# Interface edits to a nanobody designed against a DUF559 protein

The target is a DUF559 domain-containing protein from the Terrabacteria group. Its site is mostly helical, with nonpolar side chains set among polar and charged ones.

Target sequence: MKSKRIRGTTPGIIAAARRLRQNLTSAEKILWEALRNRQLDGLRFRCQHAVGSFVVDFYCAECRLAVEVDGEIHEQRVDYDTARTTKLQQFGLRVIRFRNQEVMTNLDKVLQQILKASREQI

Starting nanobody (VHH): EVQLVESGGGLVQAGESLRLSCAASGSTSNIKIMGWYRQPPGKQREGVAAIADDDEAEYAESVKGRFAISKANAKNTVYLQMNSLRPEDTAVYYCKVFGRGRLYWGQGTQVTVSS

Modelled complex:
Amino acid sequence: MKSKRIRGTTPGIIAAARRLRQNLTSAEKILWEALRNRQLDGLRFRCQHAVGSFVVDFYCAECRLAVEVDGEIHEQRVDYDTARTTKLQQFGLRVIRFRNQEVMTNLDKVLQQILKASREQI
Amino acid sequence: EVQLVESGGGLVQAGESLRLSCAASGSTSNIKIMGWYRQPPGKQREGVAAIADDDEAEYAESVKGRFAISKANAKNTVYLQMNSLRPEDTAVYYCKVFGRGRLYWGQGTQVTVSS
């Protein structure tokens, strides 16, 4: 059964996801430690997961939820982030974003917001 | 089990400095992040600063440039240097630690900044 190949992900994207998993930021490492092994309400998250032509920071397939941790918000292009979110939404995903600062200084609140998002209806 | 002991709180005048410290003991292996929350009078608690085991630090916007977080050589003690204190920094300051998928909080220490 070849269900993973049906998603349109290319070998280049798979390789990029593998490289990113080797190089997590401190905020990403901390959030992953809190999400991995079904620690948040039994939900299964994957780290630096390829979805179509994108690599998302954390992905829960059963919730159809992508969680992104962004570093330098002042240097990010608003149009780029909007286009990325729109494209991920076309795959049927909800996207929530946190800054590194939020993850590091308010981890408990970040986890509560992720859990709330996992429970929201379509 | 992690025990957290805070110290260094007190009453100071606006514009002065204060240094908080927090020593973690007990099952301290695998601590990933240490930091500080605060709860101002009549408000919800809020994150202030945190430092990861690789020494990356983050700050709440309201304290950036005034507060500095650091760790001792042993990595089980975290400090918060609070400079240019303002009356709105008045709060109970709590040490926090995250490790092995769990959050731990200290008992809190009062910081009062008078004008």
């Amino acid at each position: 059964m070849k269900s993973k190949r049906i998603r349109g992900t290319t070998p280049g994207i798979i390789a990029a996801a593998r490289r990113l998993r080797q190089n997590l930021t401190s905020a990403e490492k901390i959030l992953w430690e809190a999400l991995r092994n079904r620690q948040l309400d039994g939900l299964r998250f994957r780290c630096q997961h390829a979805v179509g032509s994108f690599v998302v920071d954390f992905y829960c397939a059963e919730c159809r939820l992508a969680v992104e941790v962004d570093g330098e918000i002042h240097e990010q292009r608003v149009d780029y982030d909007t286009a990325r979110t729109t494209k991920l939404q076309q795959f049927g995903l909800r996207v929530i974003r946190f800054r590194n600062q939020e993850v590091m200084t308010n981890l408990d609140k970040v986890l509560q917001q992720i859990l709330k998002a996992s429970r929201e209806q379509i | 089990e992690v025990q957290l002991v805070e110290s260094g709180g007190g009453l100071v005048q606006a514009g002065e400095s204060l240094r908080l410290s927090c020593a973690a003991s007990g099952s301290t292996s695998n601590i990933k992040i240490m930091g500080w929350y605060r709860q101002p009078p009549g408000k919800q608690r809020e994150g202030v600063a945190a430092i990861a085991d690789d020494d990356e630090a983050e700050y709440a916007e309201s304290v950036k440039g005034r507060f500095a977080i650091s760790k001792a050589n042993a990595k089980n003690t975290v400090y918060l240097q609070m400079n240019s204190l303002r009356p709105e920094d008045t709060a109970v300051y709590y040490c926090k630690v995250f490790g092995r998928g769990r959050l731990y909080w200290g008992q809190g220490t009062q910081v009062t900044v008078s004008s």

The starting binder meets target Ser26, Ile30, Glu33 and Ala34, along with Gln101 and the stretch from Met104 to Asp108. All structures and outcomes here come from computed predictions of the interface, not from measurements. Numbering is sequential along each chain rather than by an antibody scheme. Each edit is made to the best binder so far, called the parent.

## Trial 1: p.Phe98Asn

Phe98 in CDR3 rests against target Ile30, Glu33, Ala34 and Leu107. With asparagine there, the design ranks far worse. No reliable pose emerges, but a small polar amide probably cannot cover this largely nonpolar patch.

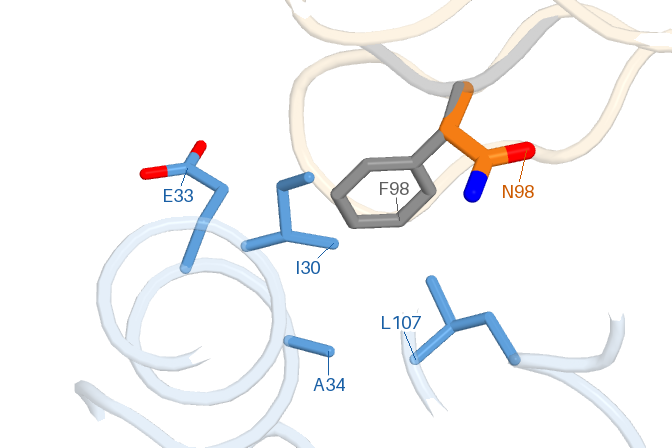
The p.Phe98Asn variant is laid onto the parent's pose, with the old side chain gray, the new one orange, and target Ile30, Glu33, Ala34 and Leu107 blue. Dashes in these pictures mark polar contacts in a single prediction; the text follows the consensus of the predictions, so the two can differ.

## Trial 2: p.Leu103Phe

Phenylalanine replaces CDR3 Leu103, which contacts target Asp108. The modelled interaction gets stronger, and this design becomes the parent. The ring reaches target Leu107 and Leu111 as well as Asp108, likely burying more hydrophobic surface. Elsewhere, binder Lys32 meets target Glu33 and binder Lys96 forms a salt bridge with target Asp108, while binder Phe98 loses target Ile30.

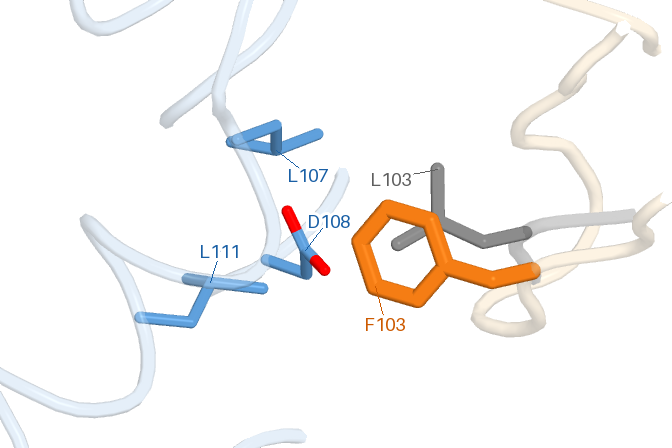
The p.Leu103Phe edit is shown with target Leu107, Asp108 and Leu111.

## Trial 3: p.Phe103Tyr

This edit adds a hydroxyl to binder Phe103, the ring lying against target Leu107, Asp108 and Leu111. The variant ranks far worse. It cannot be placed with confidence; one possible cause is the cost of burying a polar group beside the leucines.

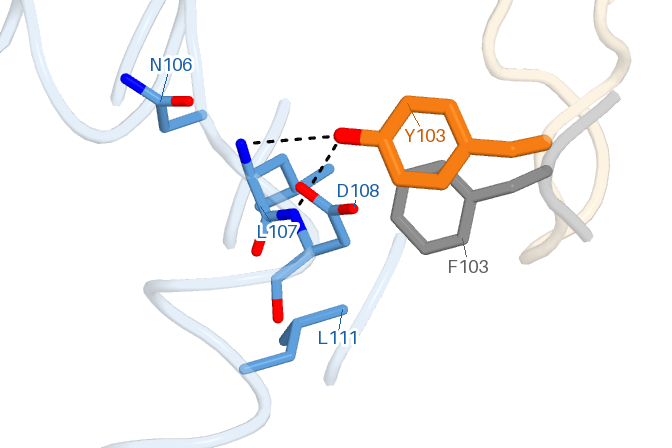
Target Asn106, Leu107, Asp108 and Leu111 are drawn around p.Phe103Tyr.

## Trial 4: p.Ile33Leu

Ile33 in CDR1, touching target Ile30 and Met104, becomes its isomer leucine. The design ranks better, so the edit is carried forward. Leucine keeps the same partners, and binder Lys32 loses its hold on target Glu33. These contacts do not explain the gain, though moving the branch away from the backbone may ease the fit.

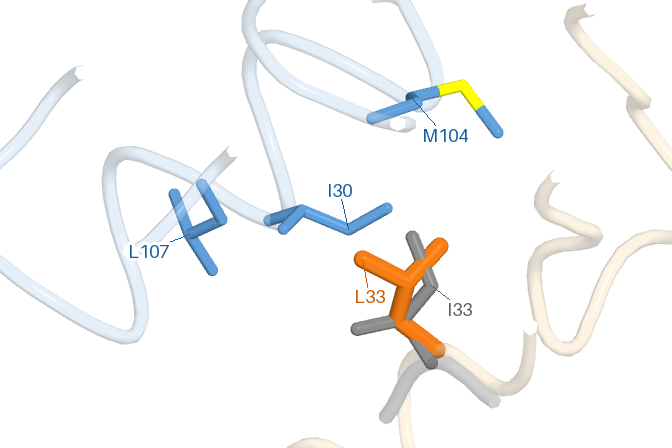
The p.Ile33Leu edit appears beside target Ile30, Met104 and Leu107.

## Trial 5: p.Asn30Gly

Glycine replaces CDR1 Asn30, which has no consistent target contact. The ranking is essentially unchanged, and the parent stays. Glycine also lacks a steady partner, suggesting that this side chain matters little. A backbone hydrogen bond appears between binder Arg45 and target Lys109 without evident benefit.

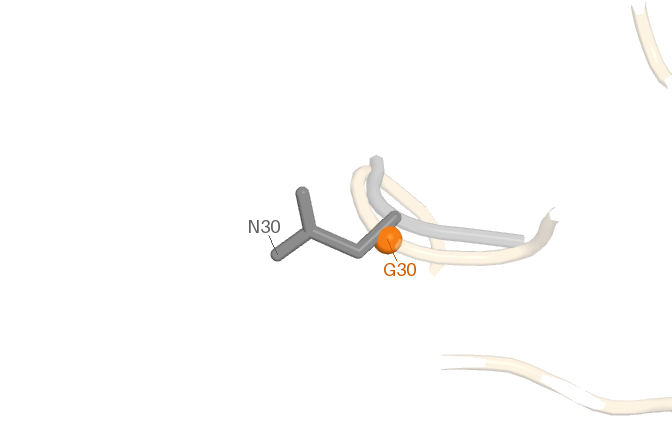
The p.Asn30Gly edit is shown with no target residue near enough to draw.

## Trial 6: p.Phe98Tyr

Binder Phe98, now against target Glu33, Ala34 and Leu107, gains a hydroxyl. The variant ranks about level with the parent and is not adopted. Tyrosine loses Glu33 but retains Ala34 and Leu107, so the ring probably still does the main work.

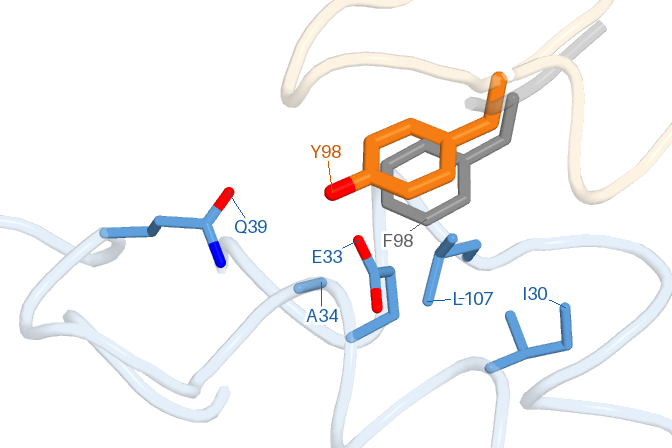
The view of p.Phe98Tyr includes target Ile30, Glu33, Ala34, Gln39 and Leu107.

## Trial 7: p.Leu33Lys

Lysine takes the place of binder Leu33, which sits on target Ile30 and Met104. The modelled interaction gets weaker. Lysine keeps both partners, adds target Leu107 and hydrogen-bonds to the Met104 backbone. Binder Lys32 and Ala52 also gain contacts, with target Glu33 and Met104 respectively. The cost of placing a charge among nonpolar residues plausibly outweighs these additions.

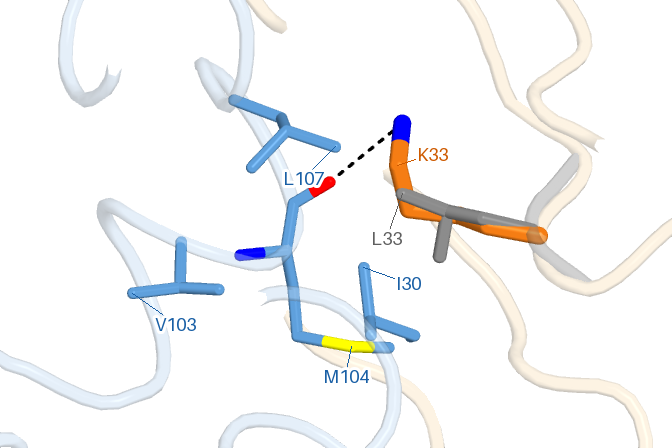
Target Ile30, Val103, Met104 and Leu107 accompany p.Leu33Lys.

## Trial 8: p.Arg100His

Arg100 in CDR3 only grazes target Glu33 and Gln39. Changing it to histidine makes little difference to the ranking, and arginine stays. Histidine has no steady target contact, suggesting a peripheral position. Elsewhere, binder Lys32 meets target Glu33, and a backbone hydrogen bond links binder Arg45 to target Lys109.

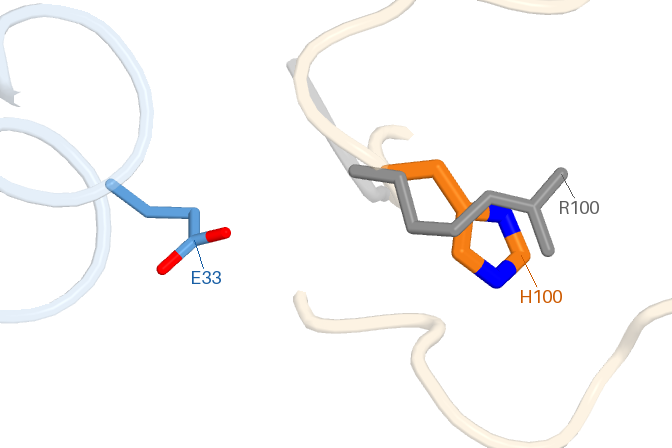
The p.Arg100His edit is drawn with target Glu33.

## Trial 9: p.Gly101Ala

This edit adds a methyl group to CDR3 Gly101, which lightly brushes target Glu33 and Gln39. The modelled interaction holds about steady, leaving the parent in place. Alanine settles against Gln39, a contact perhaps too small to matter.

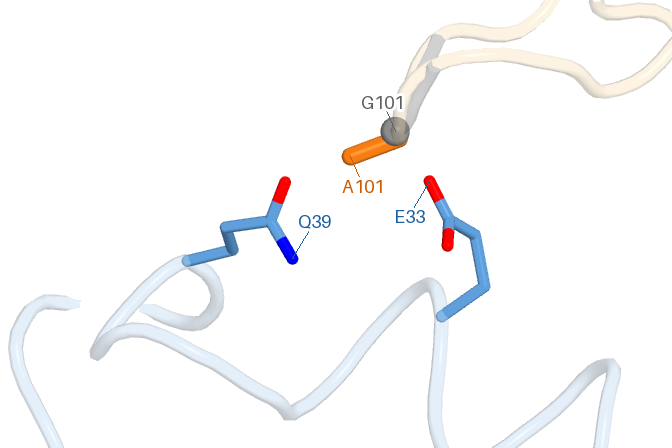
Target Glu33 and Gln39 appear beside p.Gly101Ala.

## Trial 10: p.Lys32Arg

Arginine replaces CDR1 Lys32, which makes marginal contact with target Ile30 and Glu33. The two designs rank about alike, and lysine is retained. Arginine skims the same residues, consistent with a conservative exchange at the interface edge.

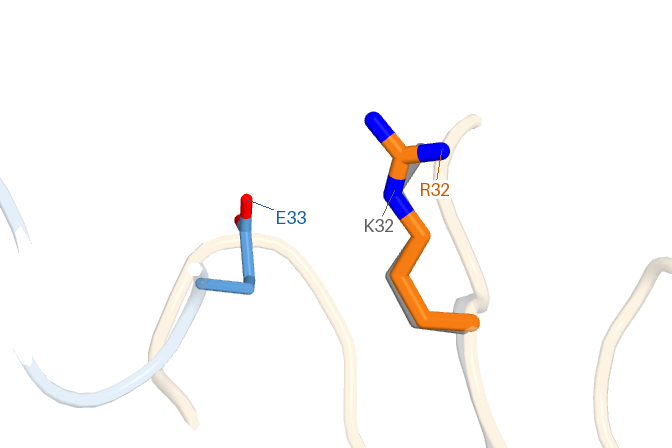
The close-up shows p.Lys32Arg and target Glu33.

## Trial 11: p.Ala50Trp

Ala50 in CDR2 lies against target Met104 and Thr105. With tryptophan in its place, the modelled interaction gets much weaker. No dependable pose is found, and the indole may simply be too large for the space.

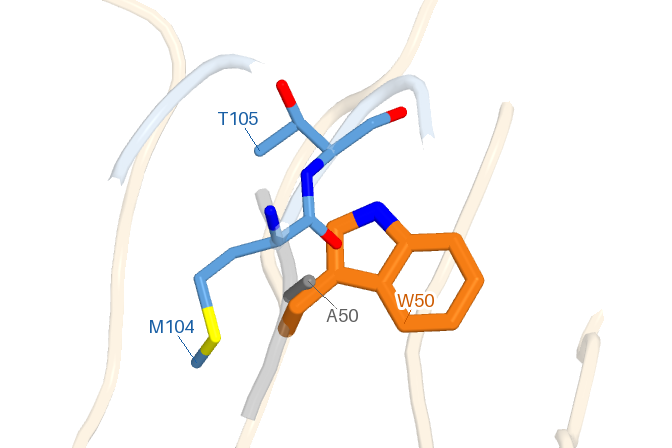
The p.Ala50Trp edit is shown with target Met104 and Thr105.

## Trial 12: p.Ala50Leu

The same binder alanine, next to target Met104 and Thr105, becomes leucine. This design ranks far worse than the parent. Its placement is also uncertain, suggesting that even a flexible aliphatic side chain crowds this spot.

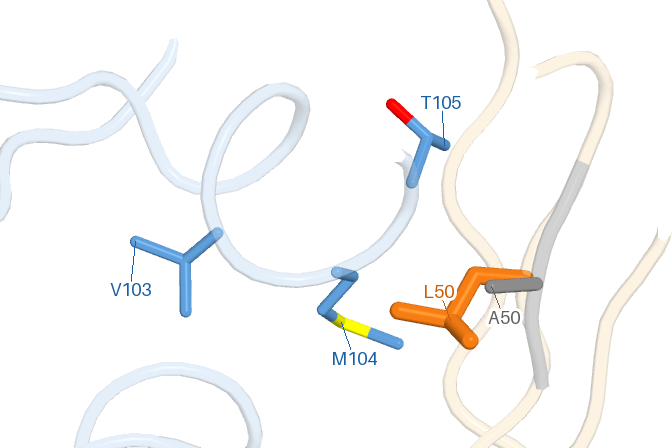
The p.Ala50Leu variant is laid onto the parent's pose beside target Val103, Met104 and Thr105.

## Trial 13: p.Lys96Val

Valine replaces CDR3 Lys96, which in this parent only just reaches target Thr105 and Leu107. The ranking hardly moves, and the edit is not kept. Valine makes no steady contact, while binder Tyr37 gains a hydrogen bond to the backbone of target Leu107. The lysine may be dispensable, or that bond may offset its loss.

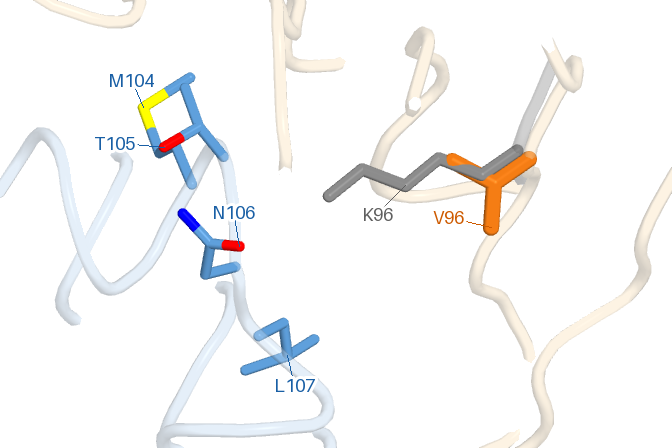
Target Met104, Thr105, Asn106 and Leu107 are drawn near p.Lys96Val.

## Trial 14: p.Ala50Val

Binder Ala50, contacting target Met104 and Thr105, changes to valine. The variant ranks far worse. Valine keeps both partners, but the backbone hydrogen bond between binder Gly47 and target Asn106 disappears, as does the contact of binder Glu58 with target Asn100. Even modest bulk here seems to push neighbouring surfaces apart.

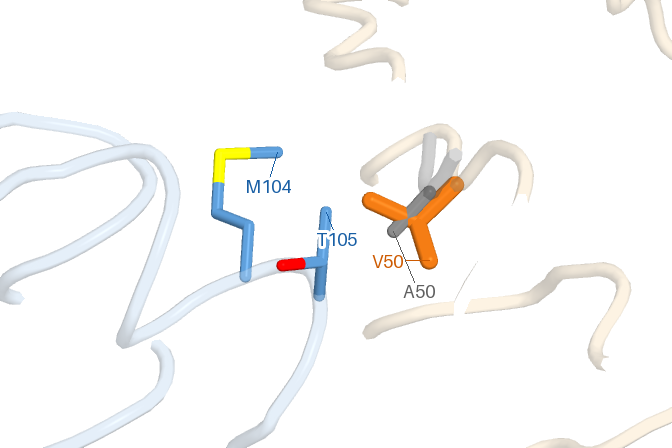
The p.Ala50Val edit appears with target Met104 and Thr105.

## Trial 15: p.Phe98Trp

Tryptophan replaces binder Phe98 against target Glu33, Ala34 and Leu107. The modelled interaction is about as strong as before, so phenylalanine stays. The larger ring adds target Ile30, while binder Leu33 reaches target Leu107 and binder Ala52 meets target Met104. Given the asparagine and tyrosine results, having a ring appears to matter more than its size.

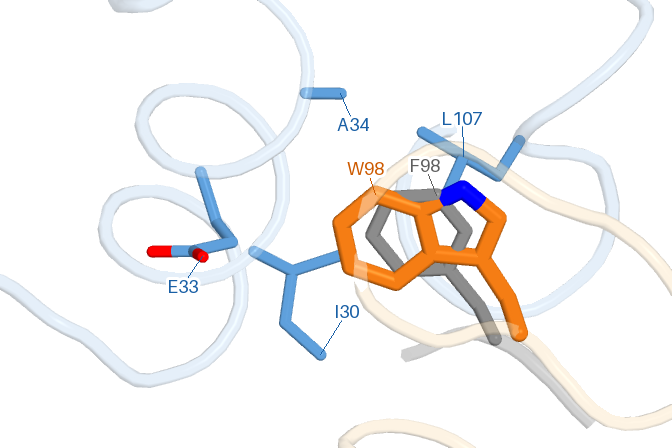
Target Ile30, Glu33, Ala34 and Leu107 are shown around p.Phe98Trp.

## Trial 16: p.Ala52Leu

Ala52 in CDR2, faintly touching target Ser26, Ile30 and Met104, becomes leucine. The modelled interaction gets much weaker. Leucine contacts these residues more fully, but binder Glu58 loses target Asn100. The added bulk may shift how CDR2 sits on the target.

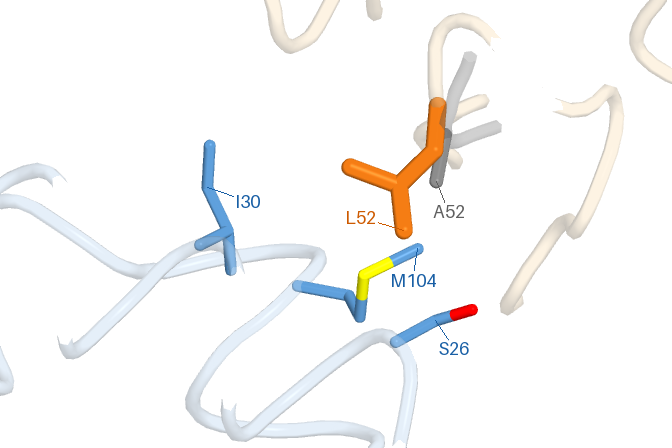
The view of p.Ala52Leu includes target Ser26, Ile30 and Met104.

## Trial 17: p.Leu33Tyr

Tyrosine replaces binder Leu33 against target Ile30 and Met104. The design ranks far worse. There is no trustworthy pose to inspect, but a rigid ring with a polar tip may fit poorly where leucine sits.

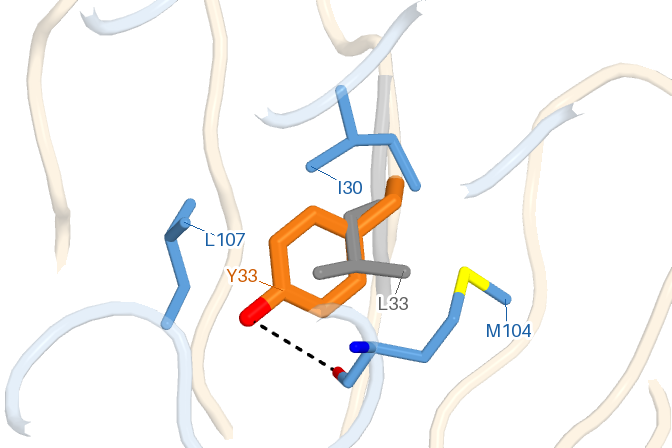
The p.Leu33Tyr edit is drawn with target Ile30, Met104 and Leu107.

## The best design and what the predictions favor

The best design comes from trial 4 and carries p.Leu103Phe and p.Ile33Leu. It ranks far better than the start, and its interface is predicted with moderate confidence.

Final sequence: EVQLVESGGGLVQAGESLRLSCAASGSTSNIKLMGWYRQPPGKQREGVAAIADDDEAEYAESVKGRFAISKANAKNTVYLQMNSLRPEDTAVYYCKVFGRGRFYWGQGTQVTVSS

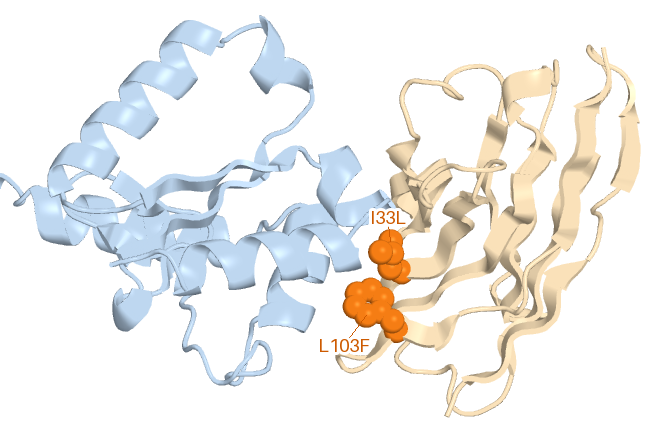
The final complex shows the target in pale blue and the binder in pale orange, with the side chains from p.Ile33Leu and p.Leu103Phe as orange spheres.

The predictions favor a closely fitted hydrophobic centre. Binder position 33 does best with leucine against target Ile30 and Met104. Position 98 calls for an aromatic ring over target Ala34 and Leu107, and position 103 for phenylalanine against target Leu107, Asp108 and Leu111. Binder positions 50 and 52 favor small alanine near target Met104.

Polar contacts surround this centre, although no edit tests them directly. Binder Asp54 hydrogen-bonds to target Ser26, and binder Lys64 forms a salt bridge with target Glu72. Backbone hydrogen bonds join binder Gly47 and Tyr59 to target Asn106 and Gln101, respectively. Binder Glu58 rests on target Asn100, Gln101 and Met104, though near the like charge of Glu72.

The edits tried at binder positions 30, 32, 96, 100 and 101 change little. The predictions disfavor extra bulk at 50 or 52, lysine or tyrosine at 33, a small polar residue at 98, and a hydroxyl on the ring at 103.